The starting design was a 118-residue nanobody (VHH) set against leucine–tRNA ligase from an Oscillospiraceae bacterium, or possibly one domain of that enzyme.

Target: MTGKMACQNDWPSFDETKTAAATVEMAVQVGGKLKGTVILPADCDEETVKSAALKVEKVQKAAEGMQIVKTIYIKNRLINLIVKPQ

Starting nanobody: QVQLVESGGGLVQPGGSLRLSCAASGFTFSDYLMNWYRQVPGQGLEWVTSILDPENKFYADSVKGRFTVSRDNPKSTVSLQMNSLKPEDTGVYYCMANAVFEEDDGHWGQGTQVTVSS

Here is the predicted structure of the unmutated complex.
Amino acid sequence: MTGKMACQNDWPSFDETKTAAATVEMAVQVGGKLKGTVILPADCDEETVKSAALKVEKVQKAAEGMQIVKTIYIKNRLINLIVKPQ
Amino acid sequence: QVQLVESGGGLVQPGGSLRLSCAASGFTFSDYLMNWYRQVPGQGLEWVTSILDPENKFYADSVKGRFTVSRDNPKSTVSLQMNSLKPEDTGVYYCMANAVFEEDDGHWGQGTQVTVSS
Repeated sequence: MTGKMACQNDWPSFDETKTAAATVEMAVQVGGKLKGTVILPADCDEETVKSAALKVEKVQKAAEGMQIVKTIYIKNRLINLIVKPQ
Repeated sequence: QVQLVESGGGLVQPGGSLRLSCAASGFTFSDYLMNWYRQVPGQGLEWVTSILDPENKFYADSVKGRFTVSRDNPKSTVSLQMNSLKPEDTGVYYCMANAVFEEDDGHWGQGTQVTVSS
């Protein structure tokens, strides 16, 4: 019998009550306008969510000719890419 | 019917302070990300700051440490305290609201003029 600690995720310690991996749907915005959503594991870091957001087609279209000057990330709720013309 | 009305702009000397206010109506204020943008002469529209709640405030690098955003959800207002003002802060400041999960174009106020000059 192996112990229940065998999870390979990044938690060094944890609540033993194993739950199904939680996912959340987060809003993806460009300049405050909703362009899509991403579904990712809960508590992802900003860079992971930003990478997923940049793969959304409407985000890519909205960002054409634009530079990202700030990323507003609110964990488990939204990522908003603040842009200005290049 | 959504309305955003900015106030508090004016003429101030470099190093001075101003406090802008934005009164909102016609939507569930607490569900919106509130933003300040500015139109600086000779430049495009520039994002200044955003606030969802006291733990989620975001600032452009050019204003960080000088500007403080706050909101009062019961009064449906967002405020911008601007300290240590510089001539490059001169512009028209717009309040803007966008919903988190609704597709809309965002809601914009008419703007208030801030002039920093000797």

Residues are numbered sequentially along each chain, without an antibody numbering scheme. Every structure and every effect on binding described here was computed, and none was measured.

The nanobody lay across the target's β-strands. Its framework residue Trp47 rested on the target's Lys70, Ile72 and Ile82, while Lys64 sat near the like charge of Lys70. In CDR2, Leu52, Asn56 and Phe58 gathered around target Ile74, with Phe58 also covering Ile72. In CDR3, Asn98 and the backbone of Ala99 and Val100 hydrogen-bonded to target Gln29. Asn98 also engaged the target's Gly32, Val100 lay against Leu78, and Phe101 covered Met26 and Ala27. Each trial was compared with the baseline, the best design up to that point.

## Trial 1: Leu33→Asp

Leu33, in CDR1, only grazed the target's Gln29 and Asn80. With aspartate there, the nanobody was predicted to bind far worse, and the substitution was dropped. The variant could not be placed on the target with confidence. A carboxylate here may have been shielded from water with no opposite charge to compensate.

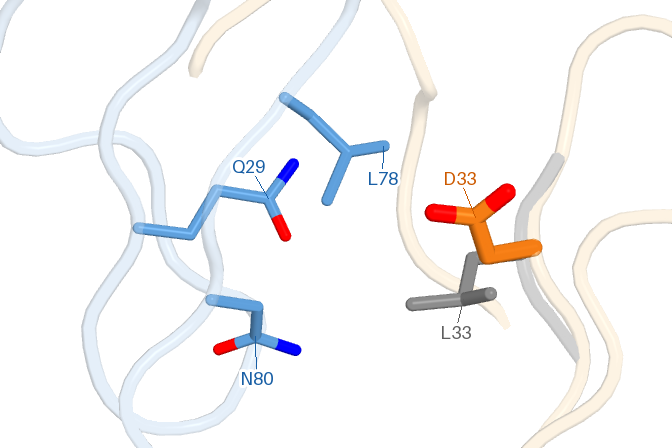
Leu33→Asp laid onto the starting design's pose near target Gln29, Leu78 and Asn80, with the old side chain gray, the new one orange and target residues blue. The close-ups each come from a single predicted structure, whose polar contacts are dashed; some don't hold up in repeat predictions, and the text doesn't count them.

## Trial 2: Phe101→Lys

Lysine replaced the CDR3 ring that covered the target's Met26 and Ala27. Predicted affinity was lower, so Phe101 stayed. The lysine hydrogen-bonded to the backbone of target Glu25 but gave up the packing, and an exposed polar bond was probably a poor exchange for buried nonpolar surface.

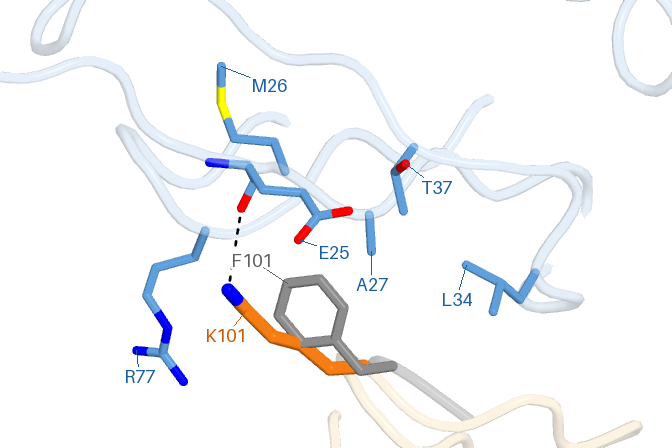
Phe101→Lys with target Glu25, Met26, Ala27 and Thr37.

## Trial 3: Met96→Ser

Met96, at the base of CDR3, lightly touched the target's Gly31 and Gly32. Shortening it to serine left predicted affinity about the same, and it was not adopted. Ser96 had no consistent target contact. Elsewhere, the binder's Leu52 reached target Arg77, while Asn98 lost its hydrogen bond to Gln29. The methionine's marginal contact apparently contributed little.

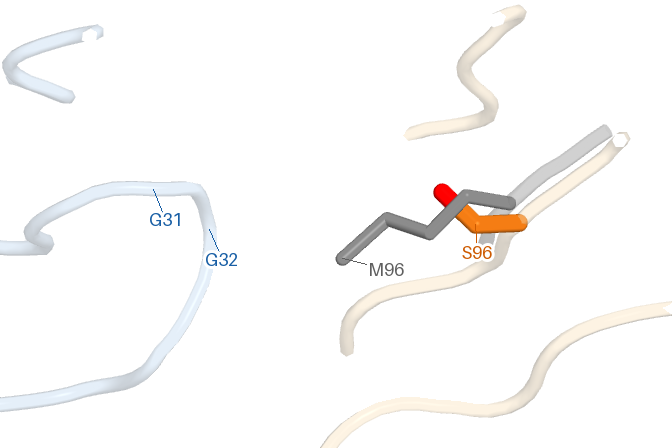
Met96→Ser beside target Gly31 and Gly32.

## Trial 4: Glu102→Leu

Glu102, in CDR3, brushed the target's Leu34. The leucine variant was predicted to bind better and became the baseline. Leu102 touched Leu34 just as lightly, so the contacts did not explain the gain. One possibility is that a nonpolar side chain was easier than a charge to accommodate beside a leucine.

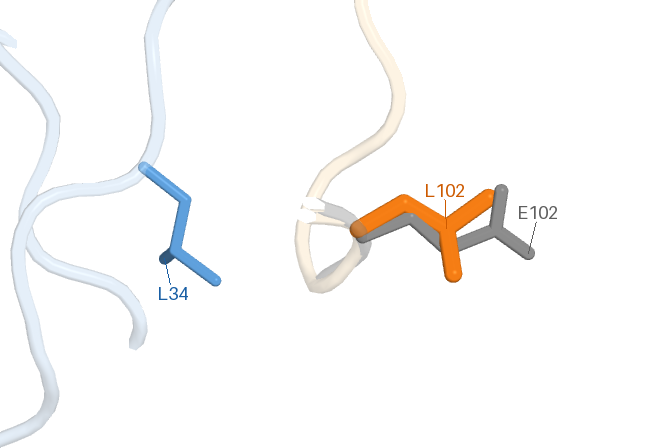
Glu102→Leu next to target Leu34.

## Trial 5: Gly106→Tyr

Gly106, late in CDR3, had no lasting contact with the target. Tyrosine was expected to enhance affinity and was carried forward alongside Leu102. Its ring lay against target Lys33, and the binder's Leu52 now also touched Arg77. Lysine's long hydrocarbon stem and terminal charge both suit an aromatic neighbour, so the tyrosine probably added useful surface where glycine had offered none.

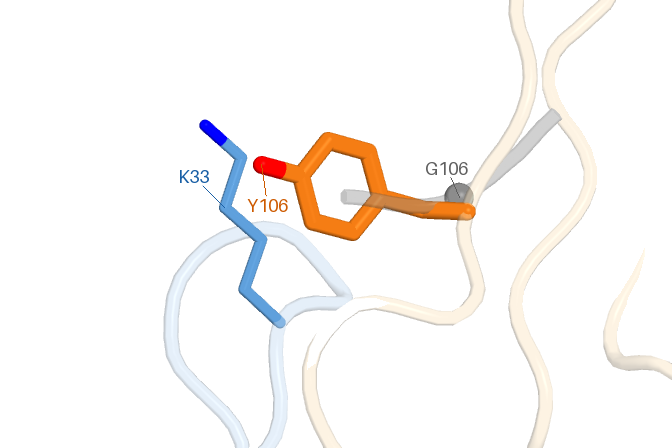
Gly106→Tyr with target Lys33.

## Trial 6: Leu33→Ile

The CDR1 leucine that skimmed the target's Gln29 and Asn80 was exchanged for its isomer. The modelled interface was about as good as before, and Leu33 was retained. Ile33 lightly touched Gln29 and Leu78, while the binder's Leu52 lost contact with Arg77. Taken with the aspartate result, this suggested that nonpolar character mattered more here than exact shape.

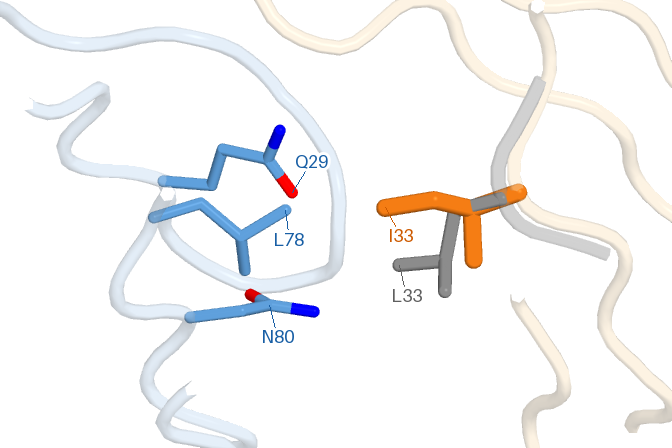
Leu33→Ile among target Gln29, Leu78 and Asn80.

## Trial 7: Ser50→Asn

Ser50, in CDR2, made only glancing contact with the target's Ile72. The asparagine variant was predicted to bind far more weakly and was discarded. Asn50 grazed Ile72 and Asn80, a change too small to explain the loss by itself. The larger amide may have crowded the site while finding no hydrogen-bond partner.

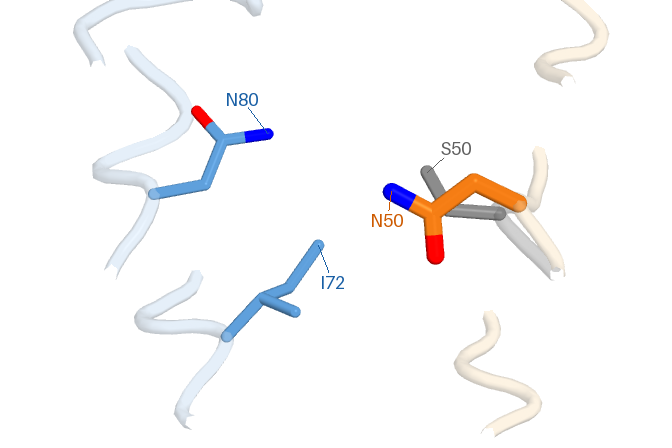
Ser50→Asn near target Ile72 and Asn80.

## Trial 8: Asn98→Thr

In CDR3, Asn98 hydrogen-bonded to the target's Gln29 and to the backbone of Gly32, against which it also lay. Threonine was expected to reduce affinity and was not kept. It preserved the Gly32 interactions but lost the Gln29 bond, and the binder's Leu52 slipped off Arg77. The shorter, branched side chain probably fitted less well. The missing bond may not be the whole reason, since Met96→Ser had lost it without evident cost.

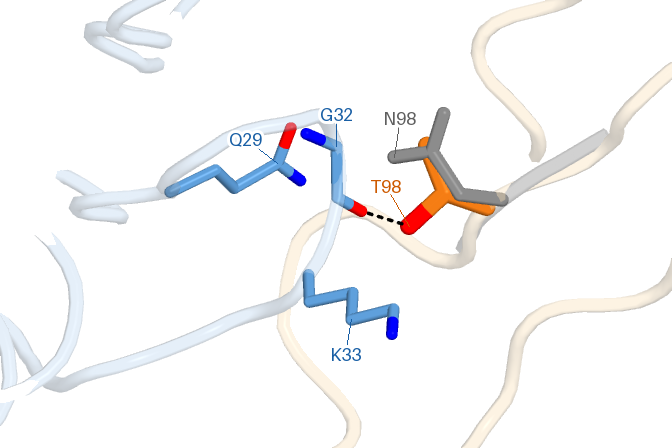
Asn98→Thr with target Gln29, Gly32 and Lys33.

## Trial 9: Leu52→Tyr

In the baseline, Leu52 of CDR2 rested against the target's Ile74 and Arg77. With tyrosine, the modelled interface improved, and this substitution joined Leu102 and Tyr106. Tyr52 kept both contacts and added a hydrogen bond to Arg77, which the binder's Val100 now touched too. Tyrosine seemed well matched to this mixed surface, offering a broad ring to the isoleucine and a polar tip to the arginine.

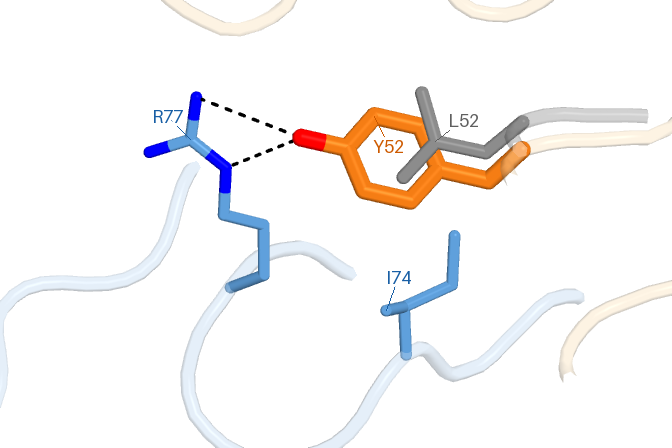
Leu52→Tyr against target Ile74 and Arg77.

## Trial 10: Lys57→Ile

Lys57, in CDR2, had no persistent contact with the target. Isoleucine made no appreciable difference to predicted affinity, and the baseline stood. Ile57 found no partner either, so the position probably lay outside the interface.

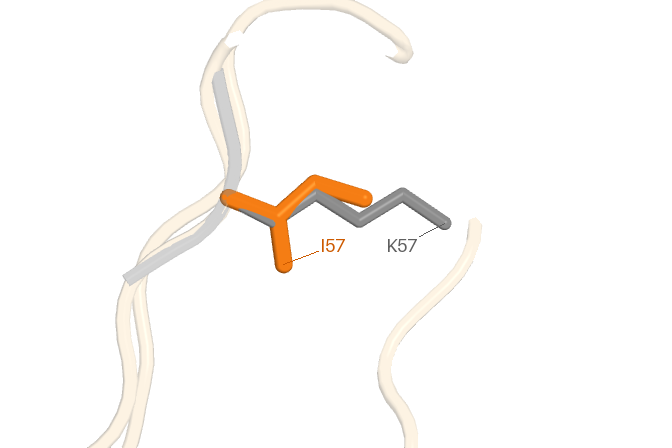
Lys57→Ile, with no target residue close enough to be drawn.

## Trial 11: Asp53→Asn

Asp53, another CDR2 residue without a regular target contact, was changed to its neutral amide. The variant was predicted to bind about as well as the baseline and was not taken forward. Asn53 also stayed clear of the target, suggesting that the charge here played little part.

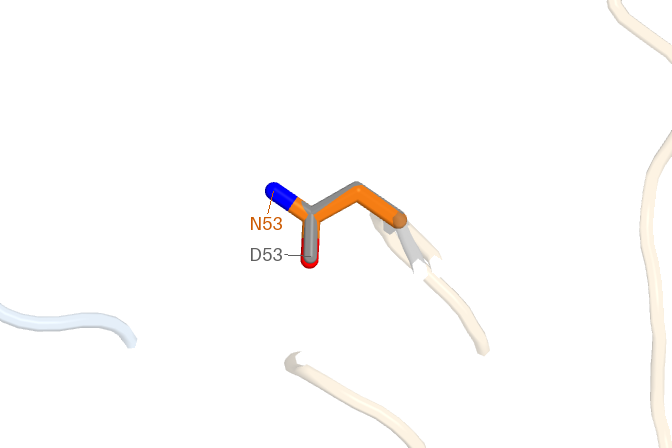
Asp53→Asn, with no target residue within drawing range.

## Trial 12: Phe58→Ile

Phe58, in CDR2, spanned the target's Ile72 and Ile74. With isoleucine, predicted affinity was far lower, and the phenylalanine stayed. Ile58 touched Lys70 and Ile72 but no longer Ile74, and the binder's Val100 lost Arg77. A new salt bridge from the binder's Asp61 to target Lys70 did not make up the difference. The smaller, branched side chain probably could not cover the patch as a flat ring did.

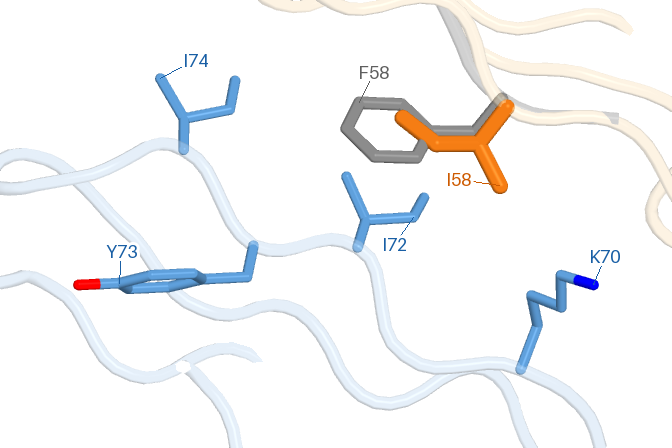
Phe58→Ile with target Lys70, Ile72 and Ile74.

## Trial 13: Tyr52→His

Histidine replaced the CDR2 tyrosine that lay on the target's Ile74 and Arg77 and hydrogen-bonded to the arginine. The modelled interface deteriorated, so Tyr52 was retained. His52 made the same set of contacts, which left the loss unexplained. Its smaller, more polar ring may have buried less surface, so the hydrogen bond was probably only part of what tyrosine offered.

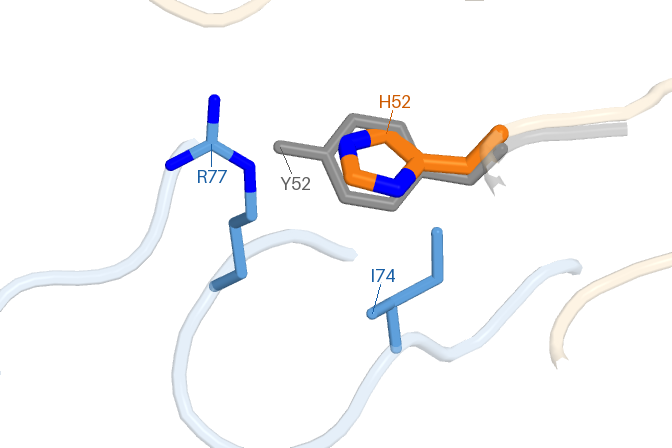
Tyr52→His against target Ile74 and Arg77.

## Trial 14: Asn98→Tyr

Asn98, the CDR3 residue linking the target's Gln29 and Gly32, was enlarged to tyrosine. This was expected to reduce affinity sharply, and it was rejected. Tyr98 lay on Gly31 and Gly32 and hydrogen-bonded to the Gly31 backbone, but both original bonds were gone. Together with the threonine result, this pointed to a site that suited asparagine's particular length and amide geometry.

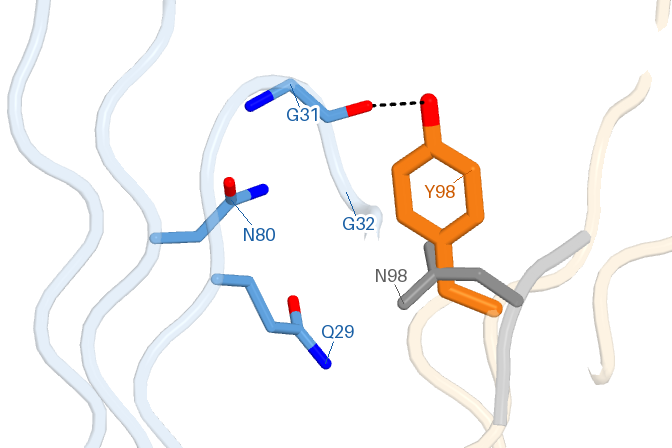
Asn98→Tyr near target Gln29, Gly31, Gly32 and Asn80.

## Trial 15: Phe58→Leu

Leucine took the place of the CDR2 ring lying across the target's Ile72 and Ile74. The variant was predicted to bind far worse and was set aside. It had no reliable placement on the target, so its contacts could not be interpreted. With both aliphatic replacements faring badly, hydrophobicity alone seemed insufficient, and the ring's size and flatness probably mattered.

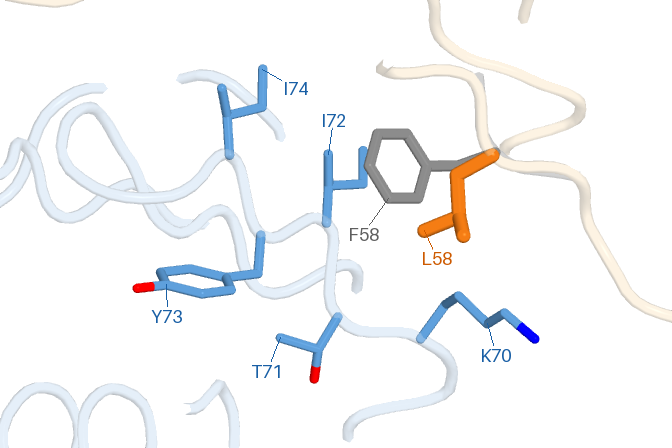
Phe58→Leu alongside target Lys70, Ile72 and Ile74.

## Trial 16: Ser50→Ile

Ser50 of CDR2, just within reach of the target's Ile72, was changed to isoleucine. The nanobody was predicted to bind more weakly, and serine was kept. Ile50 did settle against Ile72, and the binder's Leu33 against Leu78, so the added contacts gave no sign of the loss. Since asparagine had also fared poorly, space was probably limited here, with nonpolar bulk perhaps the less disruptive kind.

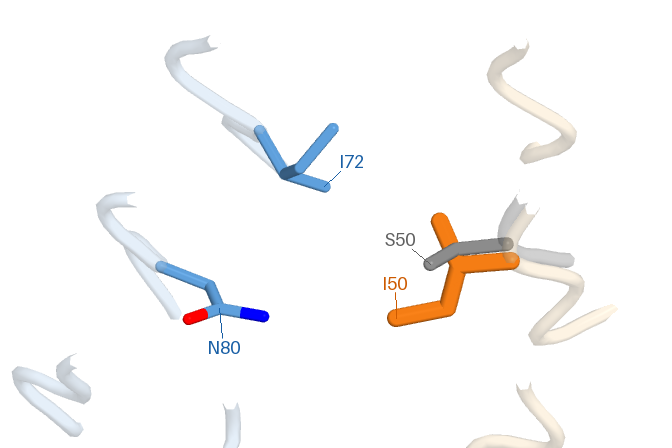
Ser50→Ile beside target Ile72 and Asn80.

## Trial 17: Asn56→Tyr

Asn56, in CDR2, leaned on the target's Ile74. With tyrosine, predicted affinity was essentially unchanged, and the baseline was kept. Tyr56 held the Ile74 contact and hydrogen-bonded to the backbone of target Lys75, while the binder's Phe58 reached Lys70. These additions may have been too exposed to solvent to contribute much.

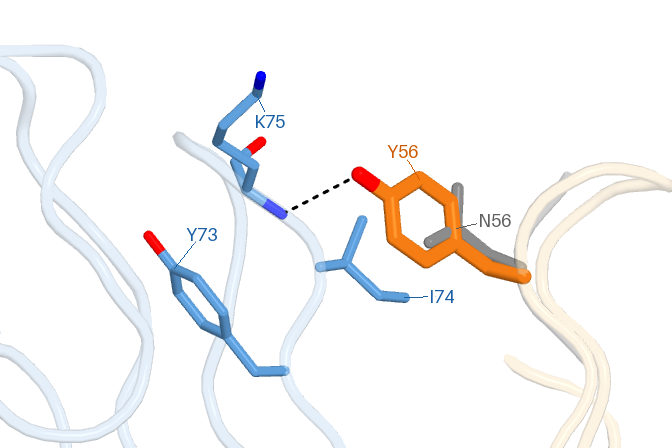
Asn56→Tyr with target Tyr73, Ile74 and Lys75.

## The resulting design

The best design was the one reached in trial 9, carrying Leu52→Tyr/Glu102→Leu/Gly106→Tyr. It was predicted to bind far better than the starting nanobody, and its interface was modelled with confidence.

Final nanobody: QVQLVESGGGLVQPGGSLRLSCAASGFTFSDYLMNWYRQVPGQGLEWVTSIYDPENKFYADSVKGRFTVSRDNPKSTVSLQMNSLKPEDTGVYYCMANAVFLEDDYHWGQGTQVTVSS

It kept the original contacts while extending onto the target's Arg77 and Lys33. The binder's Phe101 also reached target Glu25 and Thr37, and Glu103 formed a salt bridge with target Lys58, though neither change could be traced to a single substitution.

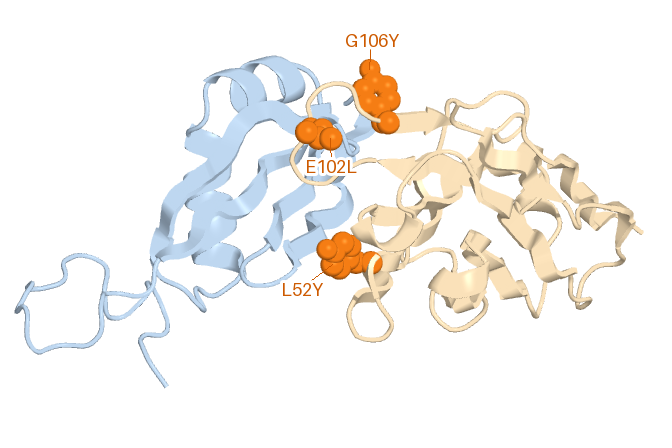
The whole final complex, with the target pale blue, the binder pale orange and the side chains that differ from the start as orange spheres.

## What this target wants from a binder

The predictions favored aromatic rings on the target's exposed side chains. On the binder, these were Phe58 across Ile72 and Ile74, Tyr52 on Ile74 and Arg77, Phe101 over Met26 and Ala27, and Tyr106 against Lys33. The main polar anchor was CDR3's grip on target Gln29 and Gly32, made through Asn98 and the backbone of Ala99 and Val100. Trp47 also sat firmly in the interface, but it was never varied, and neither was Lys64 with its like-charge neighbour.

Around these anchors, the predictions favored a small residue at binder position 50, a nonpolar one at 33, and leucine over glutamate at 102. Positions 53, 56, 57 and 96 were indifferent to the single substitution tried at each. The predictions argued against aspartate at 33, lysine at 101, added bulk at 50, histidine in place of Tyr52, aliphatic replacements for Phe58, and threonine or tyrosine at 98. Extra contacts alone did not ensure higher predicted affinity, and the gains came from changes that left the existing anchors intact.